# Editing a minibinder against ribosomal protein uL6A

The target is large ribosomal subunit protein uL6A from Schizosaccharomyces pombe.

Target sequence: MGRDIYKDETLTIPKGVTVDIKARNVTVTGPRGTLKQNLRHVDIEMKKQGNTIKFIVWHGSRKHNACIRSVYSIINNMIIGVTQGFRYKMRLVYAHFPININLTENGTVVEIRNFLGERITRVIKCLPGVTVSISSAVKDEIILEGNSLENVSQSAANIKQICNVRNKDIRKFLDGIYVSERGNIEELEE

Starting binder sequence: QGFFEGIEDLELFEEWLRYPIERYRERYRQATSEEDRRHNREMVRFVQRMLRELLEYMRELANQ

The two are predicted to dock like this:
């Protein structure tokens, strides 16, 4: 059968987290901070009921069902972000010329030097809330941390992409900075 | 796909990934400190993982 008359999904808000929903603007506050997301383009009703959030669709199609799962994931990741945070690890891969990483602006700006032996400096400004550190435990590794999964992942993508080479020089294709691990800053009790 | 998007010749890219594996193996063999040996061994493993993911991606494309 193609359509349900009524469809919902429920997300439980963990202790220490406050979720506020006003006209498709979602604000999530927890131990690590506050995240805000505008979901005005979502054709789904969202209601906070005690410690839960209900996502409701009347007479929804398969497109509405996929949208419910997407919105659920967005808000769930915001909750994880303000409680546990997100940590991406990236590794510097090079055949001949060691890649030099310099961090400025308190870890929010990444300077990449000696990439493929080049004299130019490649500069990435991380998205808000994202900081980078150089791993003390693993050589040629940098660590990106932040509360917003979107911002951490996009900052990692920007770092990888600034080293992308479209030409067919095999040595340039070898070298780069790649995500090796995706995880969280903190583990929390239930 | 994050590694391989926008690459027109995946067979050439596969060979390019094998080259850094051999470079890291050579550094491992020539290393004079345990720290350098451990590092290069870890890098061989990491780039081998990238190669395995490439081969899996290529197999998926062939099966479309």
């Amino acid at each position: 059968m193609g359509r349900d008359i009524y469809k919902d999904e429920t997300l439980t808000i963990p202790k220490g987290v406050t979720v506020d929903i006003k006209a498709r603007n979602v604000t999530v506050t927890g131990p690590r901070g506050t995240l805000k997301q505008n979901l005005r383009h979502v054709d789904i009703e969202m209601k906070k009921q005690g410690n839960t959030i209900k996502f409701i669709v009347w007479h929804g199609s398969r497109k509405h069902n996929a949208c419910i799962r997407s919105v659920y994931s967005i808000i769930n990741n915001m909750i994880i972000g303000v409680t546990q945070g997100f940590r991406y690890k990236m590794r510097l891969v090079y055949a001949h010329f060691p890649i030099n990483i310099n961090l400025t602006e308190n870890g929010t700006v990444v300077e990449i030097r000696n990439f493929l032996g080049e004299r130019i400096t490649r500069v990435i400004k991380c998205l808000p809330g994202v900081t980078v550190s150089i791993s003390s435990a693993v050589k040629d590794e940098i660590i990106l941390e932040g509360n917003s999964l979107e911002n951490v992942s996009q900052s990692a993508a920007n770092i990888k992409q600034i080293c992308n080479v479209r030409n067919k020089d095999i040595r340039k294709f070898l070298d780069g900075i790649y995500v090796s691990e995706r995880g969280n800053i903190e583990e929390l009790e239930e | 796909q994050g590694f391989f998007e926008g690459i027109e010749d995946l067979e050439l890219f596969e060979e390019w990934l094998r080259y850094p594996i051999e470079r890291y193996r050579e550094r491992y063999r020539q290393a004079t400190s345990e720290e350098d040996r451990r590092h290069n061994r870890e890098m061989v493993r990491f780039v081998q993982r990238m190669l395995r993911e490439l081969l899996e991606y290529m197999r998926e494309l062939a099966n479309q």

Every structure and binding outcome described here is a computational prediction, not a measurement.

## Proline in place of Phe3, aspartate in place of Glu5, histidine in place of Tyr57

This variant is predicted to bind slightly better than the start and becomes the working design. The starting binder cannot be placed reliably on the target. None of the new residues, two in the opening loop and one in helix 2, holds a consistent contact, so the gain is unexplained.

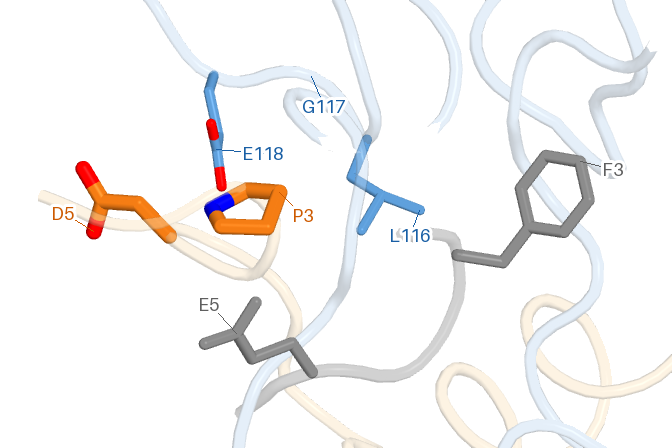
Proline in place of Phe3 and aspartate in place of Glu5, with the old binder overlaid on the new pose, old side chains gray, new ones orange, and target Leu116, Gly117 and Glu118 blue. In every panel, a dashed line is a polar contact in that particular model; the text counts only contacts that most of the models share.

## Valine in place of Tyr24, tyrosine in place of Met43

Predicted affinity is far lower, and the binder has no reliable placement. In helix 1, valine cannot make Tyr24's hydrogen bond to the backbone of target Tyr94. In helix 2, Met43 only grazes target Arg91, Leu92 and Val93, where a rigid ring may fit poorly. Either edit could be responsible.

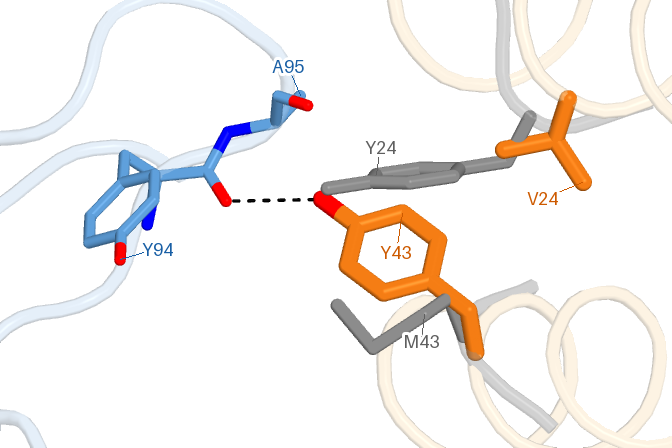
Valine in place of Tyr24 and tyrosine in place of Met43, with target Tyr94 and Ala95 and the old binder overlaid on the new pose.

## Phenylalanine in place of Ile7, valine in place of Pro20

The variant is predicted to bind far better, and both edits are kept. Loop residue 7, previously without a lasting contact, now brushes target Leu174 and Tyr178. Pro20 rests against target Val93 and Leu174, whereas valine lightly meets Val93 and Ala95.

The binder also shifts: Phe13 settles against target Leu174, while Tyr19 hydrogen-bonds to target His96 and Arg23 leans on it. Removing proline may regularize helix 1, though the two edits' effects cannot be separated.

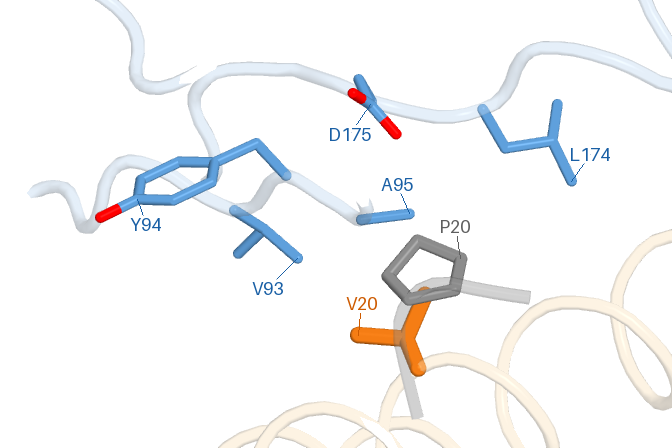
Valine in place of Pro20, with target Val93, Ala95 and Leu174.

## Aspartate in place of Glu11, glutamine in place of Thr32

Predicted affinity is essentially unchanged, so the working design stays. Neither position 11 in helix 1 nor position 32 in the connecting loop engages the target, before or after. Contacts move elsewhere, including Met43 leaving target Arg91, with no net benefit.

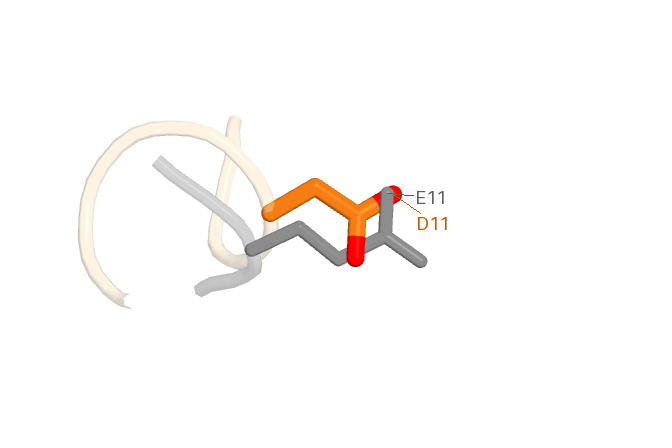
Aspartate in place of Glu11, with no target residue near enough to draw.

## Glutamine in place of Leu12, phenylalanine in place of Arg23

With these helix 1 edits, the design is predicted to bind far worse. Gln12 gains a hydrogen bond to the backbone of target Ile170. Phe23 lies against target Ala95 but cannot donate arginine's hydrogen bond to its backbone. Binder Arg27 also loses its bonds to the backbone of target Tyr94 and Ala95, suggesting that a disrupted polar network outweighs the new contacts.

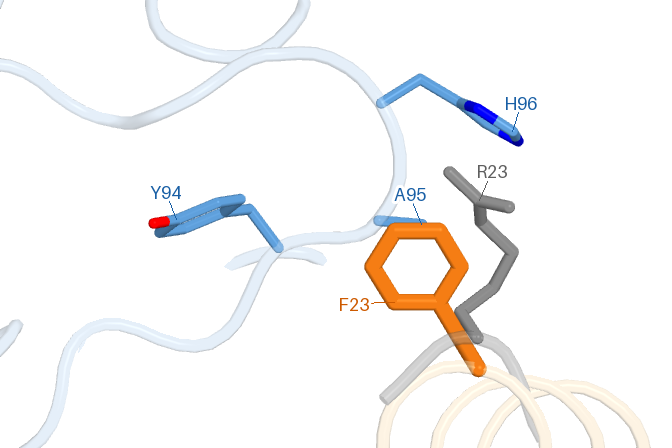
Phenylalanine in place of Arg23, with target Tyr94, Ala95 and His96.

## Leucine in place of Gln1, tryptophan in place of Phe7, arginine in place of Glu42

This variant is predicted to bind about as well and is not adopted. Leu1 finds new packing against target Ala156, Ala157 and Lys160, Trp7 meets target Phe173, and Arg42 in helix 2 presses closer to target Arg91 and Val138. These gains may be offset as Phe13 leaves target Leu174 and both Tyr19 and Arg23 lose contacts with target His96.

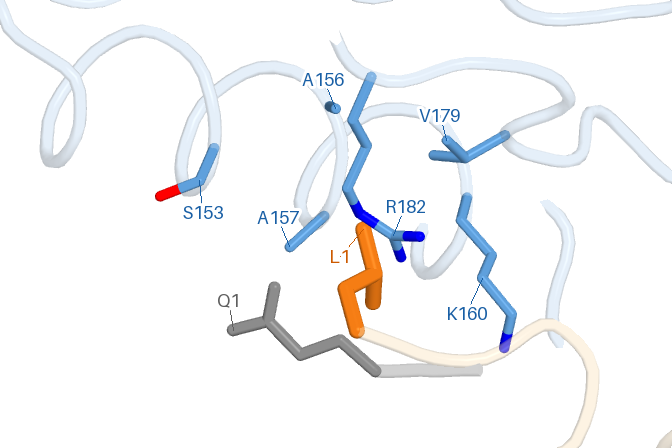
Leucine in place of Gln1, with target Ala156, Ala157, Lys160 and Arg182.

## Glutamine in place of Thr32, glutamate in place of Ala62

Predicted affinity hardly moves, and neither edit is kept. Both sites, in the connecting loop and late in helix 2, remain without lasting target contacts. A salt bridge appears between binder Glu42 and target Arg91, to no evident advantage.

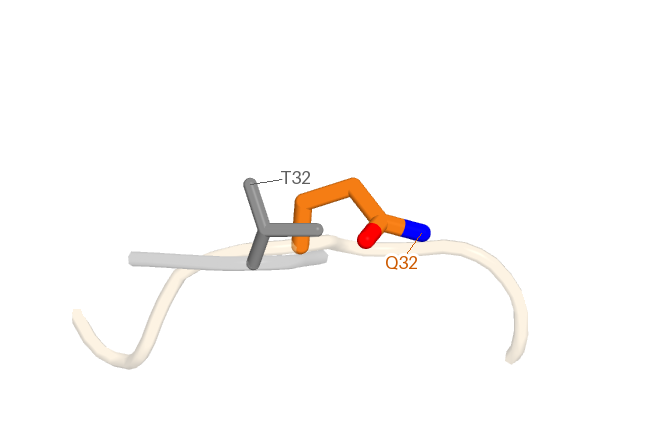
Glutamine in place of Thr32, with no target residue within drawing range.

## Tyrosine in place of Pro3, phenylalanine in place of Trp16

Predicted binding is comparable, leaving the working design as it is. Tyr3 rests on target Tyr178, which proline only grazes. Phe16 in helix 1 preserves tryptophan's packing against target Leu174 and adds Asp175, so a smaller aromatic ring appears tolerable. Elsewhere, binder Phe46 loses its packing against target Tyr178.

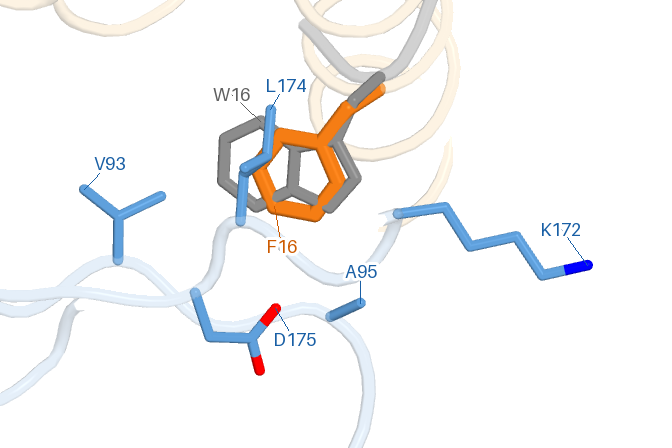
Phenylalanine in place of Trp16, with target Val93, Leu174 and Asp175.

## Alanine in place of Met43, isoleucine in place of Val47

Predicted affinity is lower for this helix 2 pair. Met43 lies against target Arg91 and Val93, while the short alanine scarcely reaches Arg91. Ile47, like valine, only skims target Val93. Lost packing is a possible cause, but other variants lose Met43's contact with target Arg91 without harm, and isoleucine may contribute.

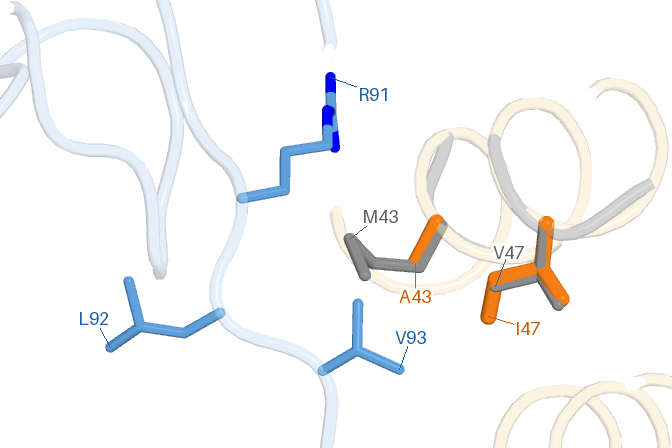
Alanine in place of Met43 and isoleucine in place of Val47, with target Arg91, Leu92 and Val93.

## Phenylalanine in place of Trp16, glutamate in place of Arg23, tyrosine in place of His39

The variant is predicted to bind far worse, and its position on the target becomes uncertain. Glutamate cannot replace Arg23 as a donor to the backbone of target Ala95. Tyrosine may upset the fit of His39, in helix 2, which sits against target Lys139 and hydrogen-bonds to Asp140. Since Phe16 is tolerated in an earlier variant, these two edits are the likelier causes.

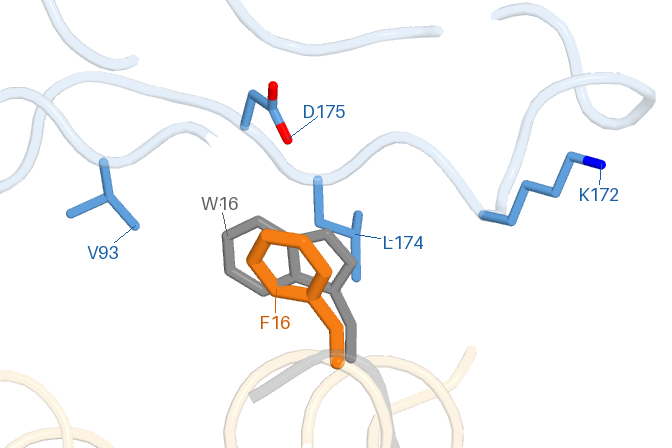
Phenylalanine in place of Trp16, with target Val93, Lys172, Leu174 and Asp175.

## Glycine in place of Arg49, asparagine in place of Met50

A far lower predicted affinity follows. Helix 2 loses both Arg49's hydrogen bond to the backbone of target Ser180 and Met50's packing against target Tyr178, and neither replacement holds a contact. Glycine may also loosen the helix, consistent with binder His39 losing its hold on target Asp140.

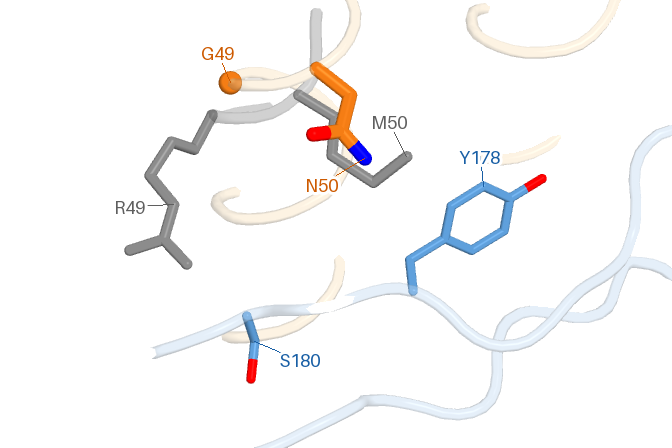
Glycine in place of Arg49 and asparagine in place of Met50, with target Tyr178 and Ser180.

## Tryptophan in place of Phe4, glutamine in place of Thr32

Predicted affinity is far higher, and both loop edits enter the working design. Neither position contacts the target consistently, before or after. Elsewhere, the backbone of Pro3 gains a hydrogen bond to target Lys160 and Met43 leaves target Arg91, but both changes also occur in an earlier neutral variant, so contacts do not explain the gain. Gln32 appears in two neutral variants, which points toward Trp4, although that edit is never tested alone.

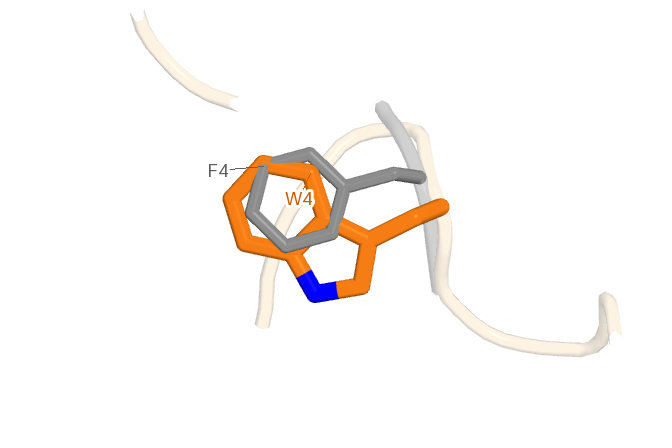
Tryptophan in place of Phe4, with no target residue close enough to show.

## Phenylalanine in place of Pro3, tyrosine in place of His57

With these starting residues restored, the design is predicted to bind far worse. Phe3 lies against target Lys160 and Tyr178, but the backbone hydrogen bonds from binder positions 3 and 5 to Lys160 disappear, as does Asp36's salt bridge with target Lys139. Position 57 still has no lasting contact. Proline may help shape the current opening loop, though Tyr3 is tolerated in an earlier background, so any preference seems to depend on context.

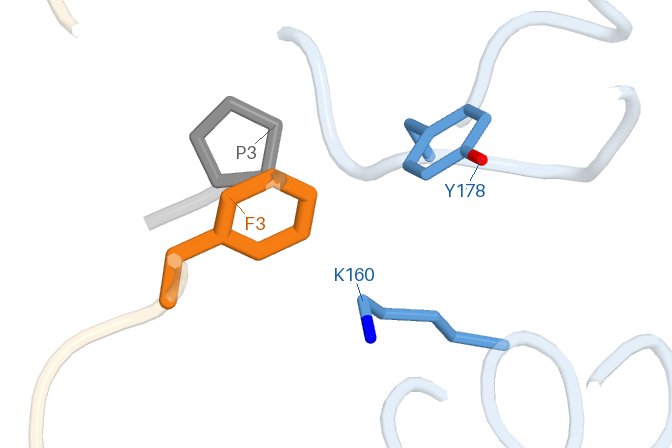
Phenylalanine in place of Pro3, with target Lys160 and Tyr178 and the old binder overlaid on the new pose.

## Lysine in place of Val20, isoleucine in place of Arg23, tyrosine in place of Arg27

These helix 1 edits give a far lower predicted affinity and no dependable pose. They remove both arginines that hydrogen-bond to the target backbone at Tyr94 and Ala95. They also put a charge where Val20 brushes the nonpolar target residues Val93 and Ala95. Both effects may matter.

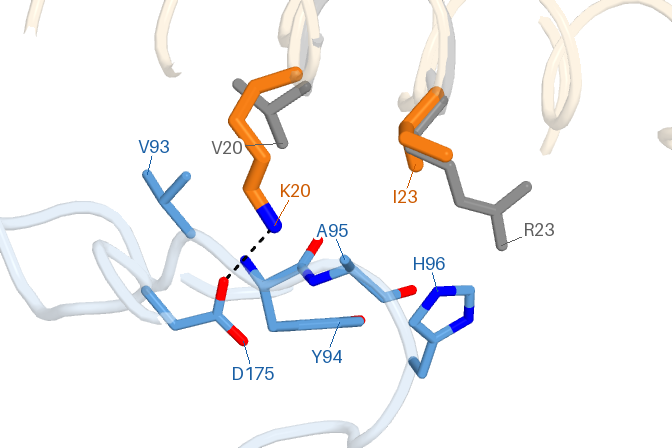
Lysine in place of Val20 and isoleucine in place of Arg23, with target Val93, Tyr94, Ala95 and His96.

## Glutamine in place of Phe7, asparagine in place of Arg23

This variant is predicted to bind worse. In the working design, Phe7 rests against target Asn164 and Leu174, contacts that polar glutamine gives up. Asn23 still meets target Ala95 but loses the backbone hydrogen bond and the packing against His96, probably because it is too short. The cost cannot be assigned to one edit.

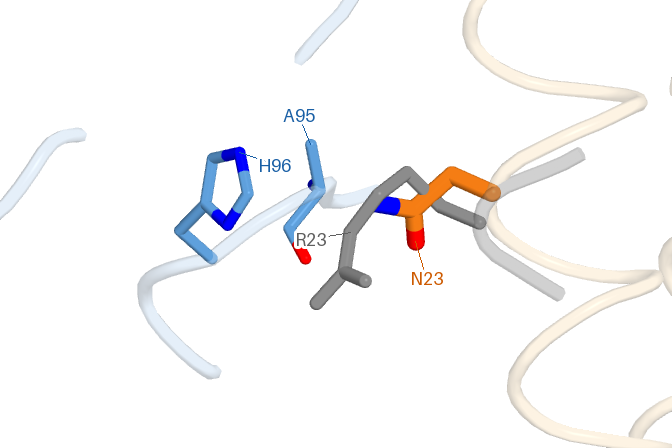
Asparagine in place of Arg23, with target Ala95 and His96.

## The final design and what the predictions favor

The best design overall is the variant that introduces tryptophan in place of Phe4 and glutamine in place of Thr32. It also carries Pro3, Asp5, Phe7, Val20 and His57 from earlier edits.

Final binder sequence: QGPWDGFEDLELFEEWLRYVIERYRERYRQAQSEEDRRHNREMVRFVQRMLRELLEHMRELANQ

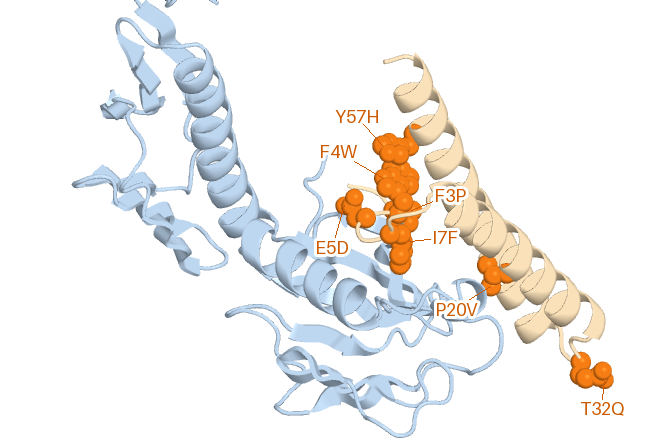
The final complex, with the target pale blue, the binder pale orange and side chains that differ from the start as orange spheres.

The predictions favor long hydrogen-bond donors facing the target loop from Tyr94 to His96. Binder Arg23, Tyr24 and Arg27 bond to its backbone, and Tyr19 to His96. Nearby, they favor aromatic side chains at binder positions 7, 13 and 16 around target Leu174, with Leu12 against target Ile170 and a small nonpolar residue at position 20.

On helix 2, the favored design spreads Phe46 across target Arg91, Val93 and Tyr178 to Ser180, with nonpolar Met50 against Tyr178. Polar contacts flank this patch: binder Arg49 with target Ser180, and binder Asp36 and His39 with target Lys139 and Asp140. The favored opening loop bonds to target Lys160 through the backbone of Pro3 and Asp5, and includes Trp4, whose role is unexplained.

The predictions argue against replacing Arg23, since every variant that does so fares worse, though always alongside other edits. They also disfavor variants that shorten the contacting side chains of helix 2 or make position 7 polar. Extra contacts at the edges do not by themselves raise predicted affinity.